Researcher: The target is a putative 3-methyladenine DNA glycosylase from Lactobacillus johnsonii, possibly one domain of it: MNYTEFFTNRSTSEISKDLLGRTLSYNNGEEILSGTIVEAEAYVGVKDRAAHSYGGRRSPANEGLYRPGGSLYIYSQRQYFFFDVSCQEEGEPQGVLIRAIDPLTGIDTMIKNRSGKTGPLLTNGPGKMMQALGITSRKWDLVDLNDSPFDIDIDHKREIEEIVALPRVGINQSDPEWAQKKLRFIVSGNPYVSDIKKKDIKKNHGFI

The starting design is a 66-residue minibinder: NTEEFREGLLADLKTIRMIISMLEKAVSAGDKSPAGSFYIATLTRLLGRAIRIAARRVREYKEAQQ

Predicted starting complex, target first:
């Protein structure tokens, strides 16, 4: 399977769930920074009141969503950057936001990039994750995953004990149907899931 | 151009060497757990991708010379 097939052959919700347990990697030119994806959100296009493409909105700022599935959509908000991958065919503006990773390689560099923070605080939120990876610009926005220093392992996946679907975080609340749609998917019990309670953390991080 | 090609290919080779080193270390550690096996598979895939990137650069350079 290639990226185009992976990001177009199913609903964006199914793609988002299937990303859990897969490795996200970034080659910064000196080392590979990586982690296992443990939290992802689906944004399902022009009818989605929470999506940047709601109502068919299209601008240079969100053009990445309109690109063919497997293209990067990187955007900024305040001092943070965010990592989405477009889903579905060109002109259908759906995407998946990667919200958290469980670090695998490059942890010392992530600590430096996060000003000395350690453990879940490295990557337990989408802006934190990108800061840990050292992303400080929209340089890779609009680029095909195949042509970027990023990789998502679509061939191998950790076996997950339980996936939980939840409402999305930090979205427009004006339409309860969309605000409450369970389009955020997590590896249950993983300590890097945003806002996880200490009592819910599992020693195996939710993997088998 | 030739200089851009050379610089790009050398950077590709640096990436390949880096992944080989990580993979050698992972294999030598001998971790047979599911996490260890997964990590080796991940690195092997990344190595394959790095090689394909270099191969594409060579192919595109050759095509540009025609």
């Amino acid at each position: 399977m290639n990226y185009t097939e992976f990001f177009t052959n199913r609903s964006t919700s199914e793609i988002s769930k299937d990303l859990l347990g897969r490795t996200l990697s970034y080659n910064n030119g000196e080392e590979i920074l990586s982690g296992t994806i443990v939290e992802a959100e689906a944004y399902v296009g022009v009818k989605d009141r929470a999506a940047h493409s709601y109502g068919g909105r299209r601008s240079p700022a969100n053009e990445g969503l309109y690109r063919p599935g497997g293209s990067l959509y990187i955007y900024s908000q305040r001092q943070y950057f965010f990592f989405d991958v477009s889903c579905q065919e060109e002109g259908e503006p759906q995407g998946v936001l990667i919200r958290a990773i469980d670090p695998l390689t490059g942890i010392d560099t992530m600590i430096k990039n996060r000003s000395g923070k350690t453990g879940p605080l490295l990557t337990n939120g989408p802006g934190k994750m990108m800061q840990a990876l050292g992303i400080t610009s929209r340089k890779w926005d609009l680029v095909d995953l195949n042509d970027s220093p990023f990789d998502i392992d679509i061939d191998h996946k950790r076996e997950i004990e339980e996936i939980v679907a939840l409402p999305r975080v930090g979205i427009n609340q004006s339409d309860p149907e969309w605000a409450q749609k369970k389009l955020r998917f997590i590896v249950s019990g993983n300590p890097y899931v945003s806002d996880i309670k200490k009592k819910d953390i599992k020693k195996n991080h939710g993997f088998i | 151009n030739t200089e851009e090609f050379r610089e790009g290919l050398l950077a590709d080779l640096k990436t390949i060497r880096m992944i080989i080193s990580m993979l050698e270390k992972a294999v030598s550690a001998g971790d047979k757990s599911p996490a260890g096996s997964f990590y080796i598979a991940t690195l092997t895939r990344l190595l394959g991708r790095a090689i394909r990137i270099a191969a594409r650069r060579v192919r595109e350079y050759k095509e540009a010379q025609q």

Where does it sit?

Modeller: Two binder helices lie against target strands and loops, covering a largely nonpolar patch around Ile32 and Leu104 and an acidic stretch from Asp147 to Asp155. Every structure and binding outcome here is computed, not measured.

Researcher: Binder Met18, in helix 1, rests against target Glu30, Glu31 and Ile32. Is binding lost with Met18Lys?

Modeller: Yes, predicted binding declines slightly. Lysine hydrogen-bonds to the target's Glu30 backbone, which probably fails to repay the lost methionine packing.

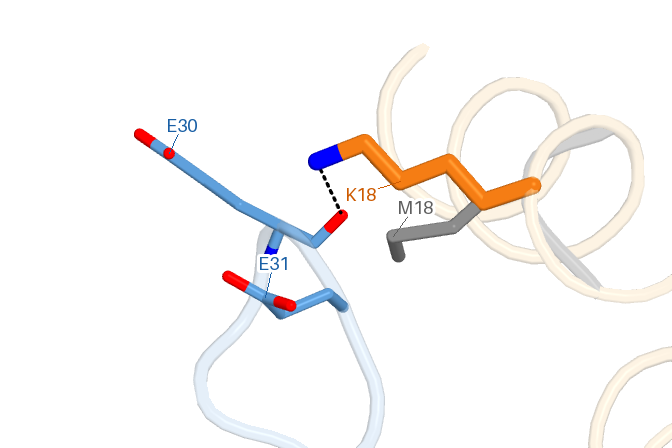
Met18Lys near target Glu30 and Glu31, with the old binder overlaid on the new pose: old side chain gray, new orange, target residues blue. Dashes in these pictures mark polar contacts in a single prediction; the discussion ignores those that don't recur across predictions.

Researcher: In helix 2, binder Arg45 forms salt bridges with target Asp151, Asp153 and Asp155, and binder Arg56 with target Asp147. Does Arg45Asn with Arg56His strengthen the hold?

Modeller: No, modelled binding gets far weaker. Neither replacement keeps a steady contact, and the binder shifts. Losing both charges beside the acidic stretch is the likely cause.

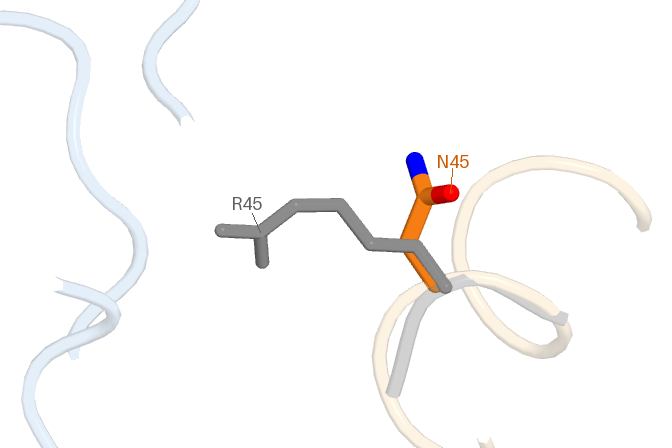
Arg45Asn, with the old binder overlaid on the new pose.

Researcher: Binder Phe38 lies against target His156, Lys157 and Arg158, and binder Tyr39 against target Leu104 and Thr105. What happens to affinity with Phe38His and Tyr39Asp?

Modeller: Predicted affinity falls. Histidine keeps the same partners, but aspartate only grazes target Leu104. A short, charged group probably suits that patch poorly, though this step doesn't isolate it.

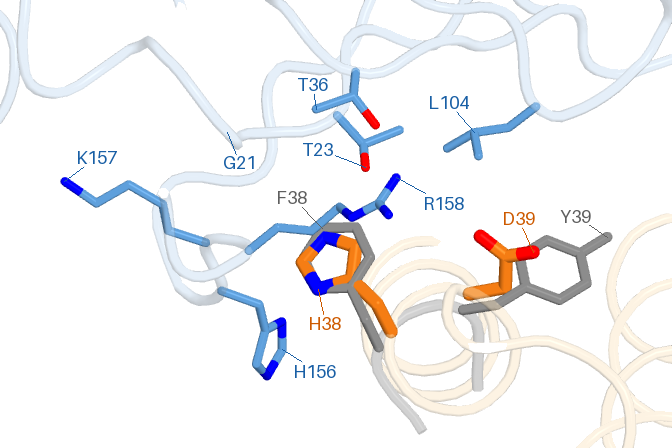
Phe38His and Tyr39Asp near target Leu104, His156, Lys157 and Arg158.

Researcher: Binder Leu46, in helix 2, touches target Asp151. Is Leu46His neutral?

Modeller: No, it's predicted to be very detrimental. Histidine adds contacts with target Ser25 and Ile32, but binder Lys14 and Thr15 lose polar bonds. Accommodating the polar ring may disturb helix 1.

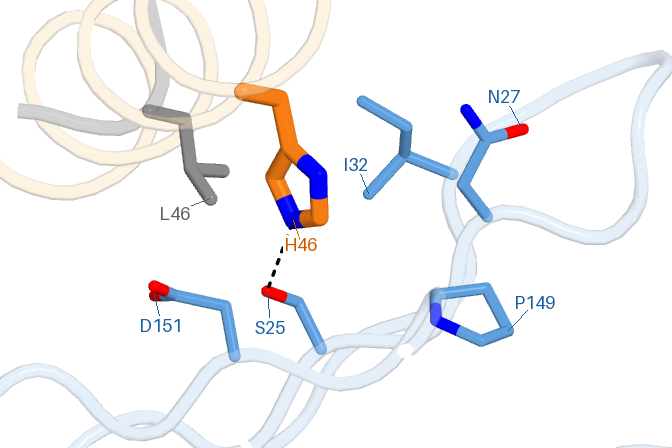
Leu46His near target Ser25, Ile32 and Asp151.

Researcher: Binder Lys14 bonds to the target's Gly29 backbone and pairs with its Glu30, while binder Tyr39 covers target Leu104 and Thr105. Would Lys14Ala with Tyr39Met be an upgrade?

Modeller: No, a large predicted downgrade. Methionine keeps tyrosine's partners, whereas alanine makes no lasting contact. That suggests the lysine matters, but either mutation could contribute.

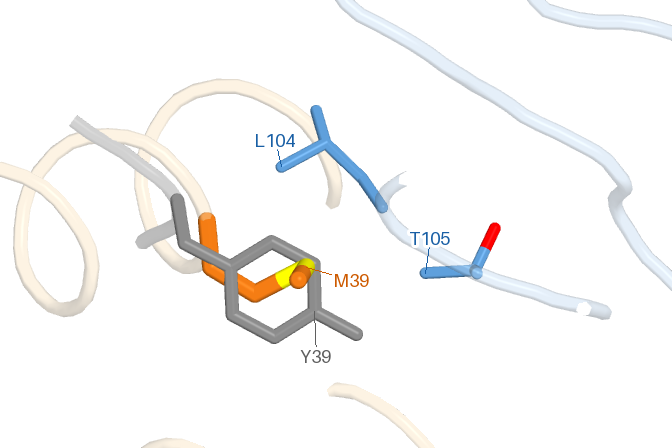
Tyr39Met beside target Leu104 and Thr105.

Researcher: The starting design is still the current lead, with Met18 against target Glu30 through Ile32 and Arg45 among the target's aspartates. What would you anticipate from Met18Ile with Arg45His?

Modeller: Essentially no change in predicted binding, so neither is kept. Isoleucine scarcely reaches target Glu30, while histidine hydrogen-bonds to target Asp151 and Asp153. A loss and a gain may cancel.

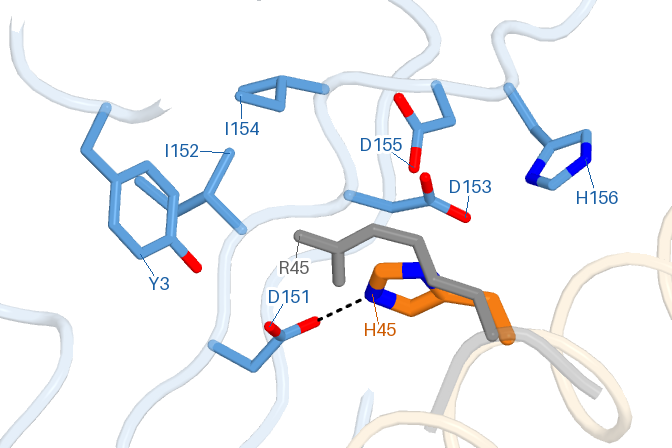
Arg45His near target Asp151, Asp153 and Asp155.

Researcher: Is binding lost with Arg45His alone, replacing the arginine that bridges those aspartates?

Modeller: No, there's a slight predicted gain, and this becomes the current lead. Histidine hydrogen-bonds to target Asp151 and nestles against it and Asp153. Fit may matter more here than positive charge.

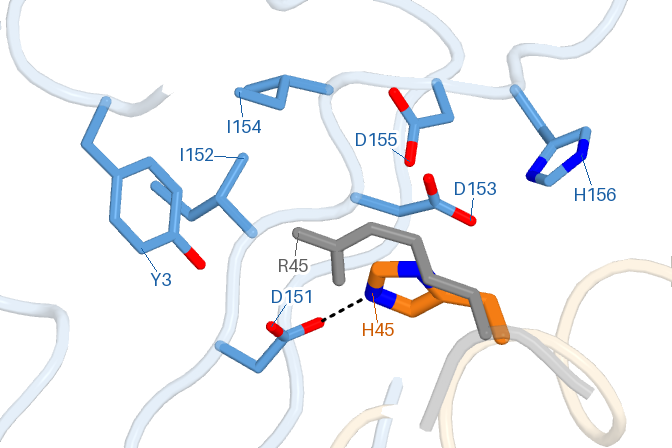
Arg45His with target Asp151 through His156.

Researcher: Binder Phe38 lines the target's His156 to Arg158 loop. Binder Arg49 pairs with target Asp151 and bonds to the target's Ser148 and Phe150 backbone. Does Phe38Leu with Arg49Asn strengthen the hold?

Modeller: No, computed binding gets weaker. Leucine keeps the loop contacts, while asparagine makes only a hydrogen bond to target Asp151. Either the lost ring or the shorter reach could be responsible.

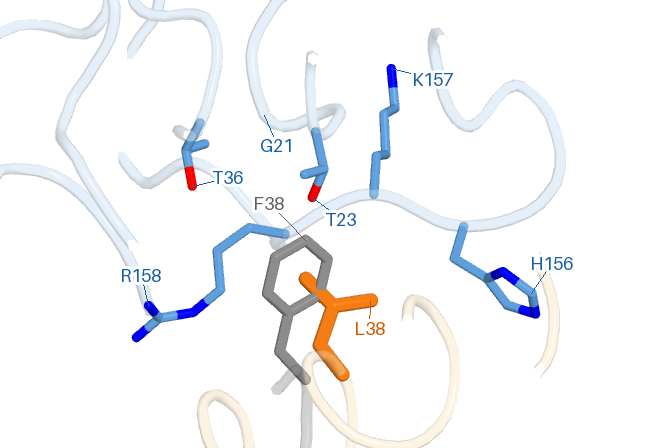
Phe38Leu near target His156, Lys157 and Arg158.

Researcher: In helix 2, binder Pro34 touches target Ile208, and binder Ala41 touches target His156. What happens to affinity with Pro34Lys and Ala41Ser?

Modeller: Predicted affinity rises slightly, and both join the current lead. Serine stays against target His156, and lysine brushes target Glu159 and Ile208. Attraction to the glutamate might help, though the contact is marginal.

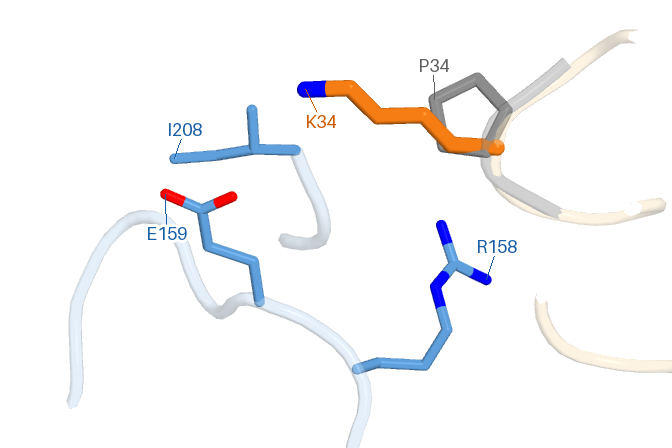
Pro34Lys near target Arg158, Glu159 and Ile208.

Researcher: Binder His45 sits against target Asp151 and Asp153. Is His45Lys neutral?

Modeller: No, it's strongly detrimental in the prediction. Lysine forms a salt bridge with target Asp151, but the binder shifts and helix 1 loses polar bonds. Charge alone seems insufficient; the flat groups of histidine and arginine may fit better.

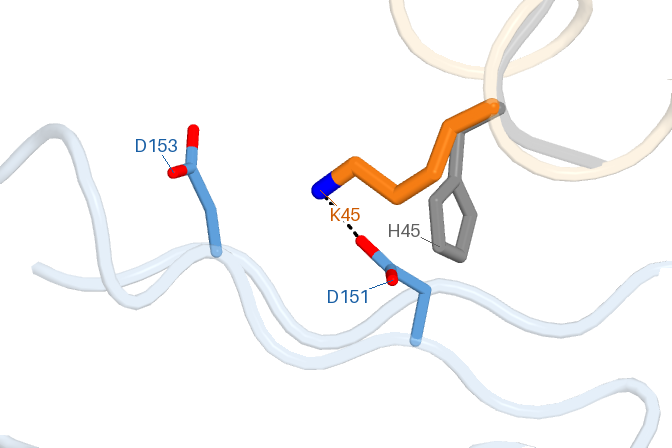
His45Lys near target Asp151 and Asp153, with the old binder overlaid on the new pose.

Researcher: Binder Ser41 touches target His156. Would reverting it with Ser41Ala be an upgrade?

Modeller: No, the prediction is more of a wash, so serine stays. Alanine makes the same contact, which suggests that Pro34Lys supplied the earlier small gain.

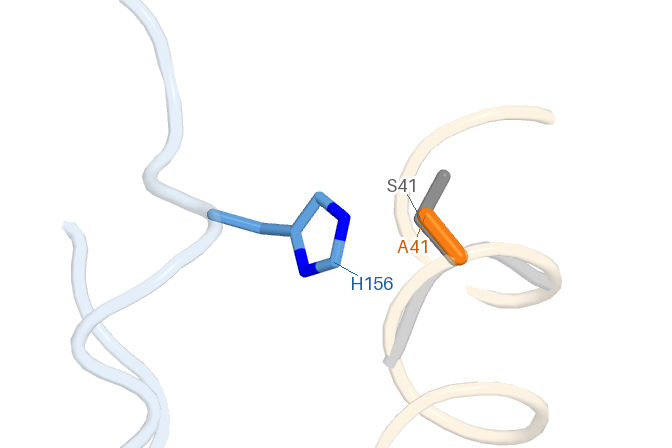
Ser41Ala beside target His156.

Researcher: Binder Thr42, in helix 2, touches and hydrogen-bonds to target Thr23. What would you anticipate from Thr42Trp?

Modeller: An improvement in predicted binding, making this the current lead. Tryptophan gives up the hydrogen bond but spreads across target Thr23, Ile32, Ser34, Leu104, Thr105 and Asp153. Broad packing is probably one way to satisfy this surface.

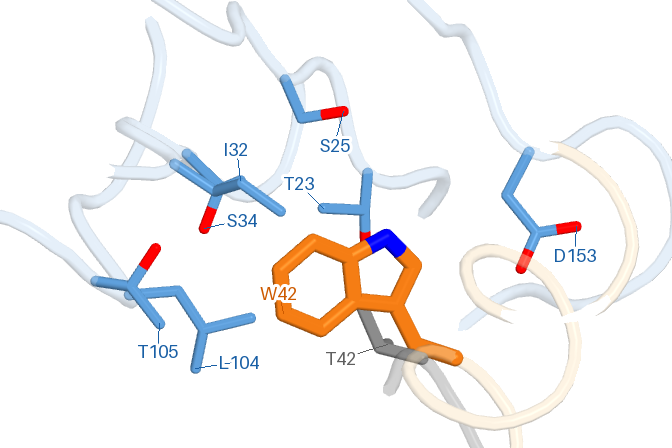
Thr42Trp among target Thr23, Ile32, Ser34, Leu104, Thr105 and Asp153.

Researcher: Binder Trp42 covers that surface, and binder Arg49 holds target Asp151 and nearby backbone. Is binding lost with Trp42Asn and Arg49Asn?

Modeller: No, it's predicted to be preserved, though the current lead stays. Binder Asn42 touches target Thr23 and hydrogen-bonds to target Asp153, while binder Asn49 bonds to target Asp151. The contacts don't explain why losing so much costs so little.

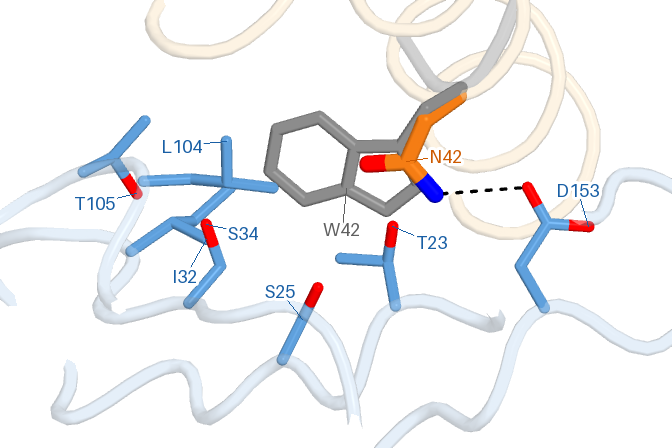
Trp42Asn near target Thr23, Ile32, Leu104 and Asp153.

Researcher: Binder Phe38 still meets target His156, Lys157 and Arg158. Does Phe38Trp strengthen the hold?

Modeller: No, modelled binding stays roughly where it was, and phenylalanine remains. Tryptophan trades target His156 for Leu104, apparently an even exchange.

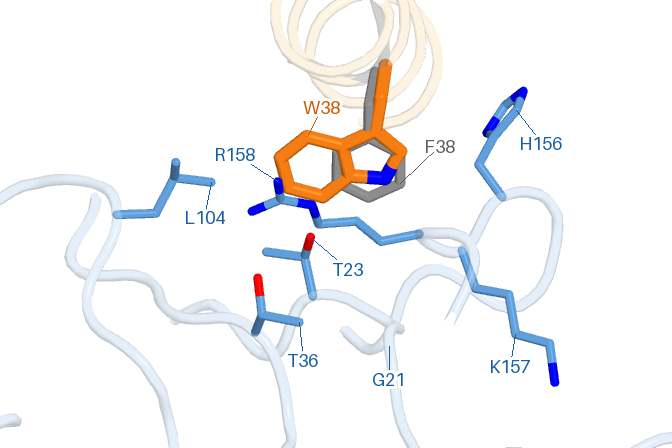
Phe38Trp near target Leu104, His156, Lys157 and Arg158.

Researcher: Which design comes out best overall?

Modeller: The one carrying Pro34Lys, Ala41Ser, Thr42Trp and Arg45His: NTEEFREGLLADLKTIRMIISMLEKAVSAGDKSKAGSFYISWLTHLLGRAIRIAARRVREYKEAQQ

It is predicted to bind far better than the start. Its interface is modelled with confidence and includes a salt bridge from binder Lys34 to target Glu159.

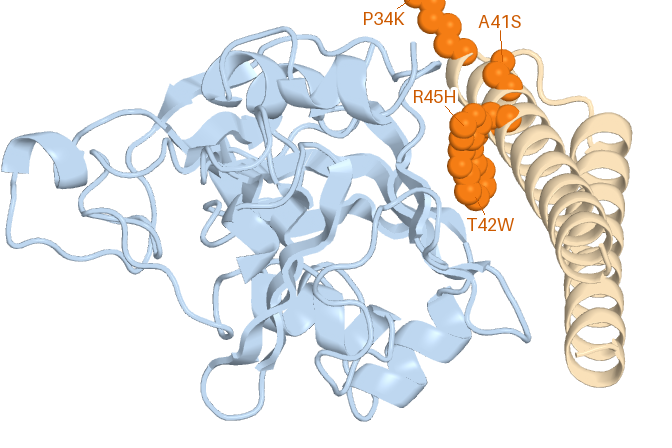
The final complex, with the target pale blue, the binder pale orange and the mutated side chains as orange spheres.

Researcher: What does this target want from a binder?

Modeller: The predictions favor broad packing bordered by well-fitted polar groups. On the target's Ile32 and Leu104 patch, that means binder Met18, Tyr39, Trp42 and Leu46, although asparagine at 42 is tolerated alongside Arg49Asn. By the target's His156 loop, phenylalanine or tryptophan serves at binder position 38, and alanine or serine at 41.

Along the acidic stretch, they favor binder His45, narrowly over arginine. Binder Arg49 and Arg56 reach both carboxylates and backbone there, though neither is shown to be essential. Binder Lys14 and Lys34 pair with target glutamates.

They disfavor lysine at binder position 45, histidine at 46 and, mildly, lysine at 18. Aspartate at 39 and alanine at 14 also look risky, although that evidence comes only from paired mutations.